Researcher: What is the starting design, and how does it sit on this bacterial thioesterase-like protein?

Target: MTPYTAVPLEPHQETALPEWVDYNGHMNVAYYVMVFDHGTDKLLDHIGLGKDYREQTGQTLFVVESHVTYEYEVRAGDGLRVTSLILGHDDKRLHVFHHMLRTENDVLAATNELMFVHVDLAARRSATFPQQAVRRIEALTKAQSALPRPPQAGRAIGLKTKGSVVP

Starting binder: SKEMEKKIIELQKEFAKKLVKNSKDLELEVLLVDEDDEFFIITTRITLIDKNGDKVTLYIAAIYDHDEGKDDFLLLYMEREKRKR

Predicted structure:
Amino acid sequence: MTPYTAVPLEPHQETALPEWVDYNGHMNVAYYVMVFDHGTDKLLDHIGLGKDYREQTGQTLFVVESHVTYEYEVRAGDGLRVTSLILGHDDKRLHVFHHMLRTENDVLAATNELMFVHVDLAARRSATFPQQAVRRIEALTKAQSALPRPPQAGRAIGLKTKGSVVP
Amino acid sequence: SKEMEKKIIELQKEFAKKLVKNSKDLELEVLLVDEDDEFFIITTRITLIDKNGDKVTLYIAAIYDHDEGKDDFLLLYMEREKRKR
């Protein structure tokens, strides 16, 4: 056996709690956002911009824009999995796309498209990403380069013409 | 290296089978192999047939950081296509 000891980084998974559902027995929209935020933490740890980074440098990522699509109901006891794609970046901003799946049948429950800005907390202004983080962001972006862009990415809220086929 | 690539591919197959239990007919396509001074990257598309006959597609990446001597193994996306009756 080789000394290669890589262990898969499991995507974020959790179970929807009874406290998260409303009168209809459906998960409240705020908890979808919370579960997505937990998925963001996993991505940030992977690219070196998570909690330890904030503690060591006083710099972190703030969400400045979010767009959520709700594709399928979630009920108490449902297993949820969040996976993450990077749609792009510049010197201060990171564009992320999350999918939330129900683990029992891999049905897409929701998507979340996010824009983050890297900030220096003491200076209270945007700050350029450190080079180490840019390297990891670019590696992950390259790793996903052959995947199709999610059809929900960049979608504007609006009404469709009758008879239109939605992707 | 070719040896490292083969090992990573086998680990990706094992991971996919863990995510889609009781699967069969595993097929794998290498979508990307890339290496420079900083990283060795392999991305694959794996298709499986689950216990219900549904086709499941998974996209898995391995990213090995040469500077840190470690790698990350990520499920990038997955989808399920229901069997036609």
């Amino acid at each position: 056996m080789t000394p290669y000891t890589a262990v898969p980084l499991e995507p974020h998974q959790e179970t929807a709690l009874p406290e998260w559902v409303d009168y209809n027995g459906h998960m409240n929209v705020a908890y979808y956002v919370m579960v997505f935020d937990h998925g963001t933490d996993k991505l940030l740890d992977h690219i070196g911009l998570g909690k330890d980074y904030r503690e060591q440098t006083g710099q972190t990522l703030f969400v400045v824009e979010s767009h959520v699509t709700y594709e399928y109901e979630v009920r108490a006891g449902d297993g949820l999995r969040v996976t993450s794609l990077i749609l792009g970046h510049d010197d201060k901003r990171l564009h992320v796309f999350h999918h939330m799946l129900r683990t029992e049948n891999d049905v897409l429950a929701a998507t979340n498209e996010l824009m983050f800005v890297h900030v220096d907390l003491a200076a209270r202004r945007s700050a350029t990403f450190p080079q180490q983080a840019v390297r990891r962001i670019e590696a992950l972006t390259k790793a996903q380069s052959a995947l199709p862009r999610p059809p929900q990415a960049g979608r504007a809220i609006g009404l469709k013409t009758k008879g239109s086929v939605v992707p | 290296s070719k040896e490292m690539e083969k090992k990573i591919i086998e680990l990706q197959k094992e991971f996919a089978k863990k995510l889609v239990k009781n699967s069969k007919d595993l097929e794998l396509e290498v979508l990307l192999v890339d290496e420079d001074d900083e990283f060795f990257i392999i991305t694959t598309r794996i298709t499986l047939i689950d216990k219900n006959g549904d086709k499941v597609t998974l996209y898995i990446a391995a990213i090995y950081d040469h500077d840190e001597g470690k790698d990350d193994f990520l499920l990038l996306y997955m989808e399920r296509e229901k069997r036609k009756r």

Modeller: The binder's fourth strand runs along target L9, H46 and T83. Its other strands cover the target helix around R135 to A143, and its helix touches target Y4 and P8. All structures and effects of edits here are computed predictions, not measurements.

Researcher: What does T43V+E68K+L74V do?

Modeller: Predicted binding is weaker. Valine cannot keep binder T43's hydrogen bond to the target A143 backbone, V74 loses target L9, and K68 approaches the like-charged target R136. Any of these could contribute.

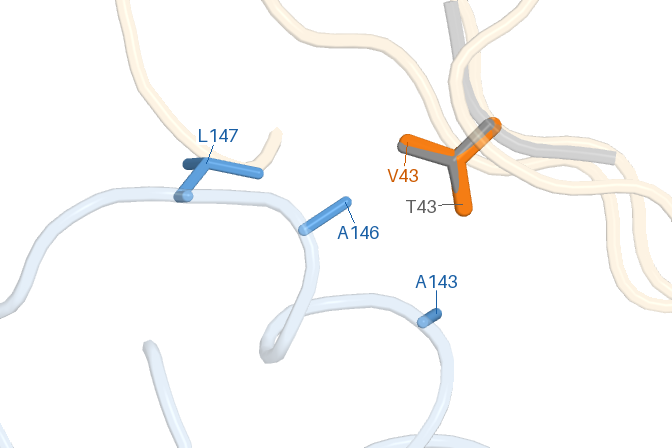
T43V beside target A143, A146 and L147, with the old side chain gray, the new orange and the target blue. Each close-up shows one of several predicted models, with close polar atoms joined by dashes; the text follows the consensus of the predictions, so the two can differ.

Researcher: And K7E+D34S+Y77D?

Modeller: Predicted binding hardly changes. Binder E7 gains a hydrogen bond to the target Y4 backbone, S34 trades a salt bridge to target K142 for a hydrogen bond, and D77 only grazes target H99.

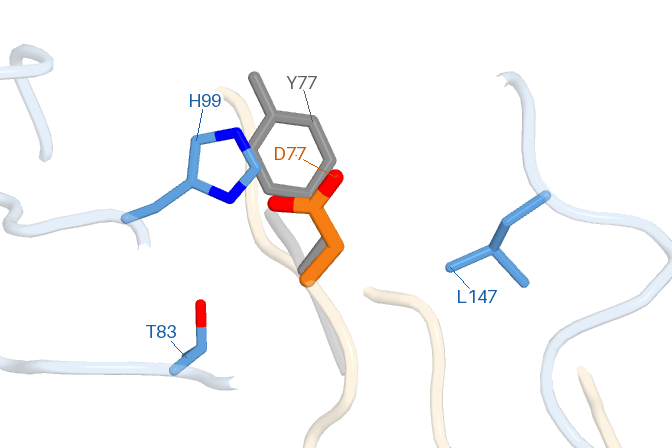
Y77D near target T83, H99 and L147.

Researcher: What about K7R+F15I+L32Q?

Modeller: It is predicted to be tolerated. Binder Q32 stays against target A143 and hydrogen-bonds to S145 and the K142 backbone. Binder I15 shifts from target P8 to L9, and R7 finds no steady partner.

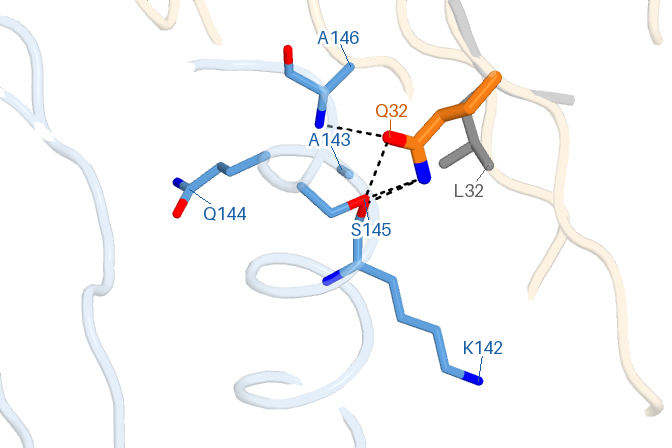
L32Q beside target K142 to A146.

Researcher: L32S+F73L+L74F?

Modeller: The calculation disfavors it. The short binder S32 loses target K142 and A143, while F74 exchanges target H46 for L140. Binder L73 keeps its backbone pairing with target L9.

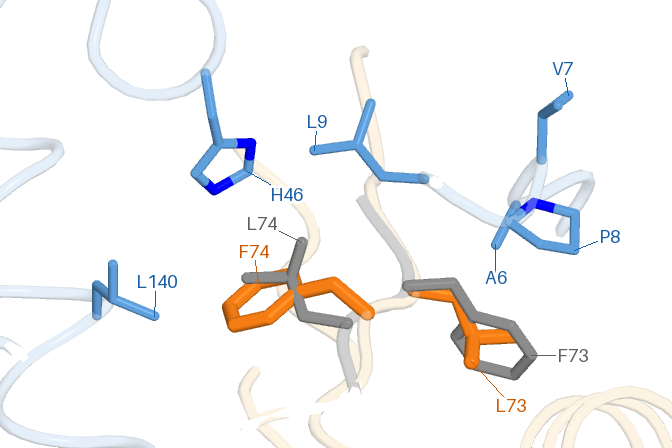
F73L and L74F near target P8, L9, H46 and L140.

Researcher: How does L32N+E68L+F73Y fare?

Modeller: It is expected to hurt badly. Binder N32 loses target A143, L68 barely reaches the target, and Y73 keeps its contacts while adding target Y4. The loss at 32 is a suspect, but hardly explains so large a drop.

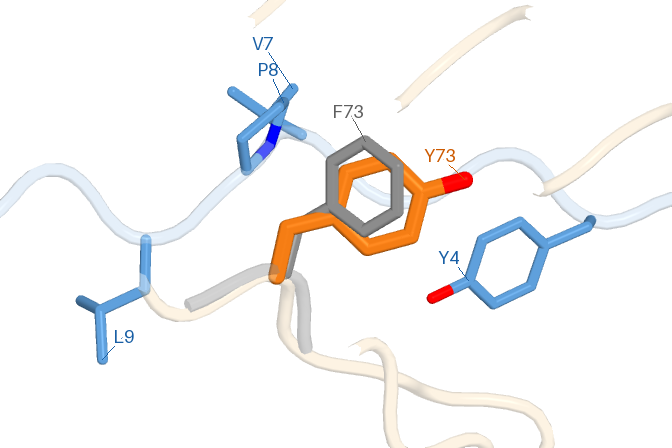
F73Y beside target Y4, V7, P8 and L9.

Researcher: I8L+F15W+L76G?

Modeller: Predicted binding is far weaker. Binder L8 keeps target Y4, and W15 adds target E10 and P11. But G76 gives up leucine's fit against target Q144 and L147 and its backbone bond to T83. Glycine's flexibility may also loosen the strand.

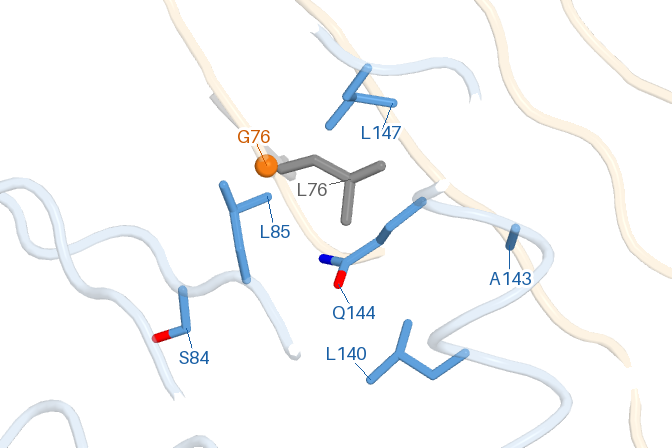
L76G near target L85, Q144 and L147.

Researcher: What happens with L19F+L32A+D65F?

Modeller: It is predicted to be very damaging. Binder F19 gains target R81, but A32 loses target K142 and A143. Binder F65 rests against target R136, with no charge to preserve the salt bridge to R135.

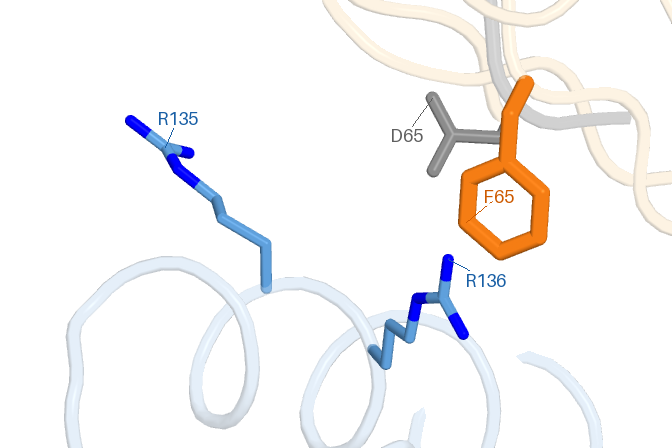
D65F beside target R135 and R136.

Researcher: And E38D+D65R+M78G?

Modeller: This is predicted to diminish binding. Binder D38 still pairs with target R135. Binder R65 bonds to the target H46 backbone but brings positive charge near R136, and G78 largely vacates target R81, L101 and D106. Repulsion and lost packing are both plausible causes.

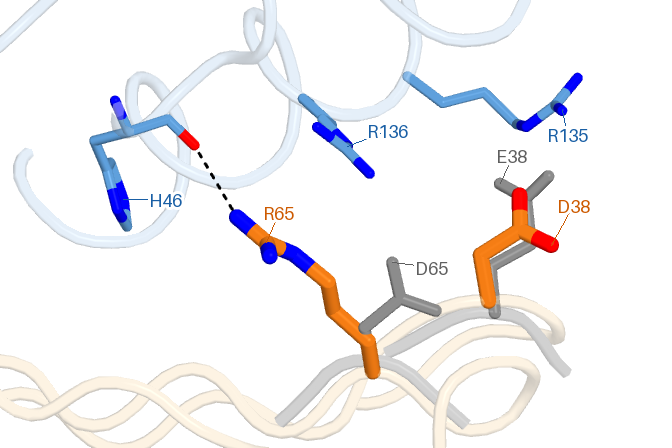
D65R and E38D near target H46, R135 and R136.

Researcher: I8T+F15L+F73Q?

Modeller: Predicted binding is about level. Binder T8 hydrogen-bonds to target Y4, and L15 and Q73 both retain target P8. Binder position 73 still pairs with target L9 through its backbone, which needs no aromatic ring.

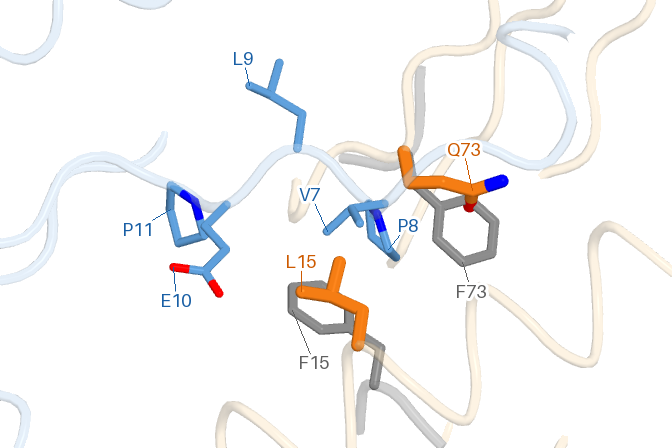
F73Q and F15L along target V7 to P11.

Researcher: What about Y59I+D72P+M78Q?

Modeller: It is expected to hurt. Binder I59 keeps target L147, and Q78 adds hydrogen bonds to target R81 and D106. Binder P72 loses the hydrogen bond to target H46, and proline suits strands poorly, which may outweigh those gains.

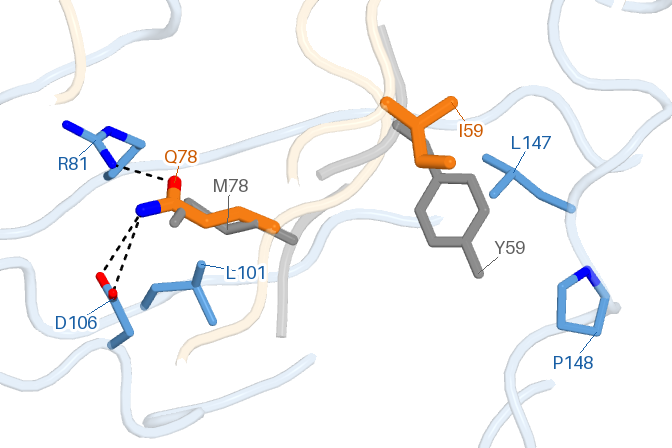
M78Q and Y59I with target R81, L101, D106 and L147.

Researcher: K7W+F15W+L76E?

Modeller: The calculation is indifferent. Binder W7 lies along target Y4 to A6, and W15 again reaches target E10 and P11. Unlike glycine, binder E76 preserves the contacts with target T83, Q144 and L147, suggesting that side-chain length matters more here than hydrophobicity.

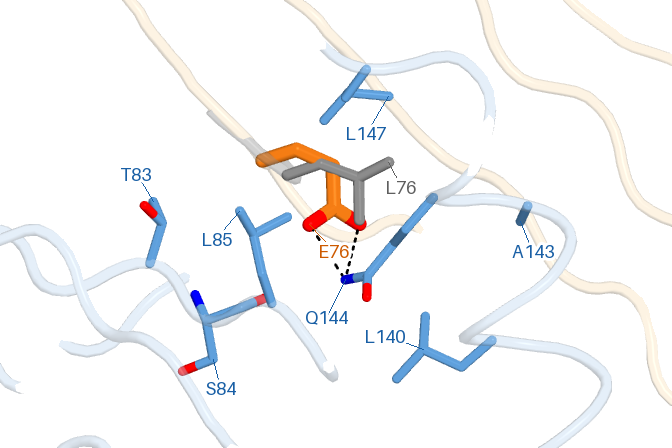
L76E near target T83, Q144 and L147.

Researcher: And F15Y+L32W+D72Y?

Modeller: Predicted binding weakens. Binder Y15 adds a hydrogen bond to target E10, and Y72 keeps one to target H46, though without aspartate's charge. The bulky binder W32 loses target A143, perhaps because it fits poorly.

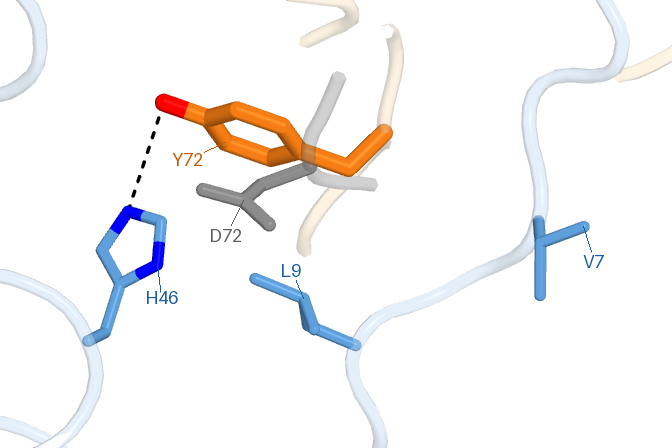
D72Y beside target V7, L9 and H46.

Researcher: Y59R+D72R+R80N?

Modeller: The calculation strongly disfavors it. Binder R72 loses target H46 and only brushes L9. Binder N80 loses the salt bridge to target D106 and the bond to N105, while R59 retains target L147. The two sets of losses may add up.

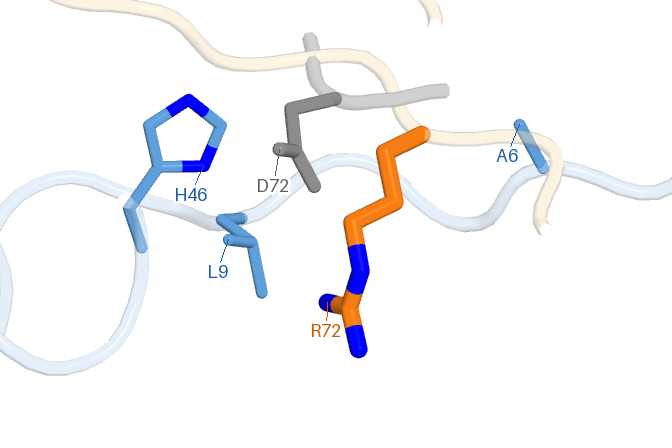
D72R near target A6, L9 and H46.

Researcher: What does D36Y+E38R+D71A do?

Modeller: It is predicted to boost binding, and replaces the start as the running best. Binder D36 hardly met the target; Y36 spreads over target R135, E138, A139 and K142, hydrogen-bonding to E138. Binder A71 gains backbone bonds with target T5 and V7. These gains plausibly outweigh binder R38 losing the bridge to target R135 and nearing R136, especially as binder D37 now engages R135.

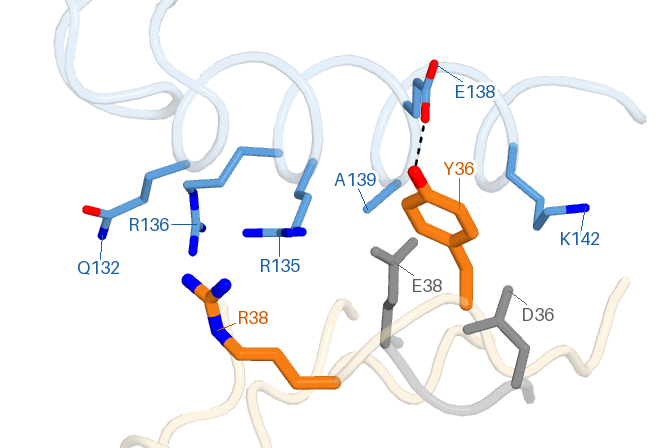
D36Y and E38R near target R135, R136, E138 and K142, with the old binder laid onto the new pose.

Researcher: From there, Y36F+D37R+L74I?

Modeller: It is predicted to be tolerated, and the running best stays. Binder F36 keeps target E138 and K142 without the hydrogen bond, R37 loses target R135, and I74 loses target H46. The contacts don't explain why this costs so little.

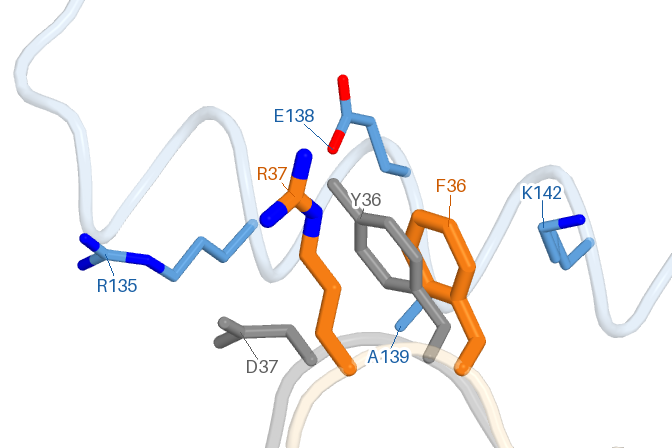
Y36F and D37R near target R135, E138, A139 and K142.

Researcher: D34S+T44G+Y59P?

Modeller: Predicted binding falls sharply, although contacts scarcely change: binder P59 still meets target L147, and positions 34 and 44 offer little either way. Glycine and proline may instead destabilize the binder's sheet.

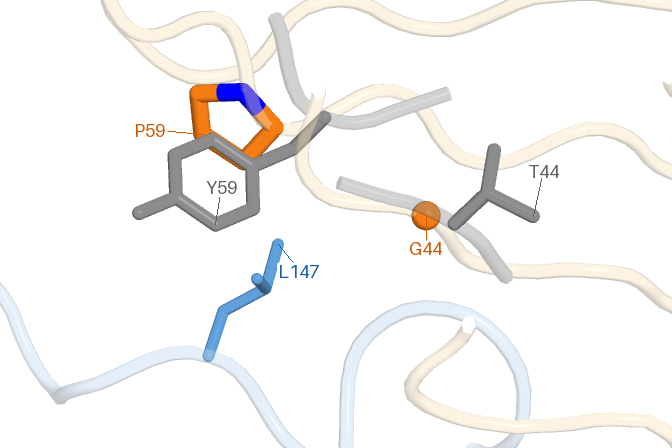
Y59P and T44G with target L147.

Researcher: How about K7E+K18H+M78Q?

Modeller: The calculation favors it, making it the running best. Binder E7 hydrogen-bonds to target Y4, and H18 swaps a salt bridge with target E10 for a hydrogen bond. Binder Q78 keeps target L101 while bonding to R81 and D106, an amide suiting those charged neighbors. K7E and M78Q appeared earlier in candidates that brought no gain, so no single edit can be credited.

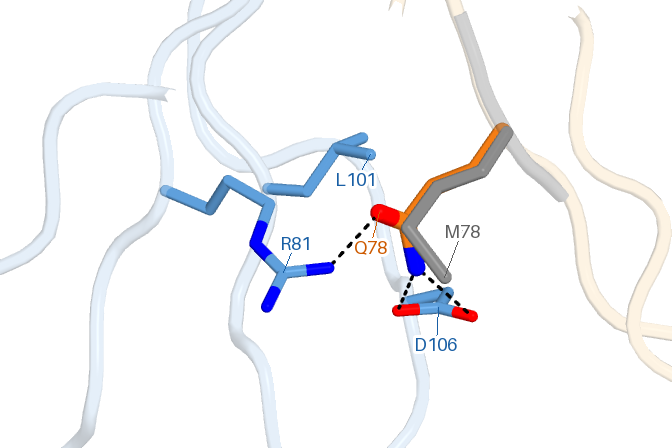
M78Q among target R81, L101 and D106.

Researcher: And L32Y+R38W+A71V?

Modeller: It is expected to hurt considerably. Binder V71 shifts its backbone pairing from target T5 and V7 to Y4 and A6, suggesting a slipped strand. Binder Y32 loses target A143, and as W38 settles against target R135, binder Y36 loses R135 and E138.

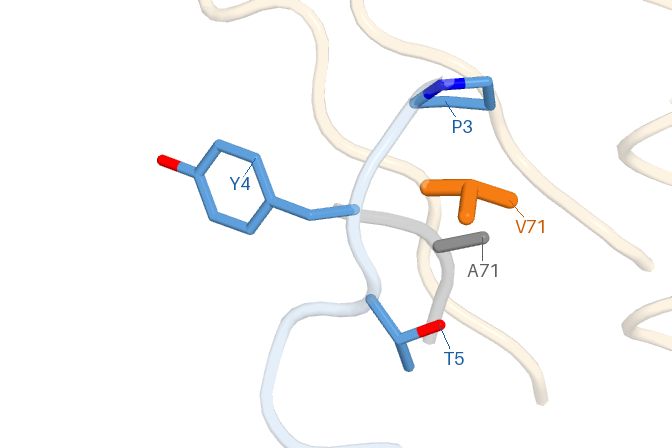
A71V beside target P3, Y4 and T5.

Researcher: Which design comes out best overall?

Modeller: The one carrying D36Y+E38R+D71A and K7E+K18H+M78Q. Its predicted binding is far stronger than the start's, and its modelled interface is confident.

Final binder: SKEMEKEIIELQKEFAKHLVKNSKDLELEVLLVDEYDRFFIITTRITLIDKNGDKVTLYIAAIYDHDEGKADFLLLYQEREKRKR

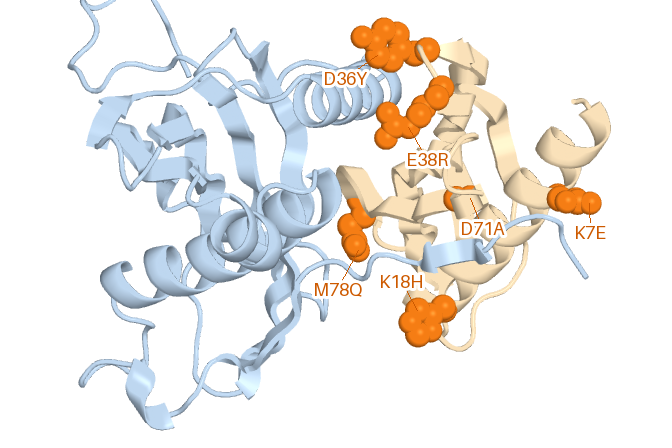
The final complex, target pale blue and binder pale orange, with side chains that differ from the start as orange spheres.

Researcher: So what does this target want from a binder?

Modeller: The predictions favor a strand paired with target T5, V7 and L9, with alanine at binder 71, aspartate at 72 and an aliphatic residue at 74. Further along, they favor a long side chain at binder 76, glutamine at 78 and arginine at 80, the last two facing target D106.

Against the target helix, they favor an aromatic ring at binder 36 and leucine or glutamine at 32, with hydrophobic F39, I41 and I63 retained, though never varied. Binder positions 7 and 15 appear permissive.

Disfavored candidates carry glycine or proline in the binder's strands, shorter or aromatic residues at 32, or replacements for D65 or D72. Since edits always come in groups, these preferences remain inferences.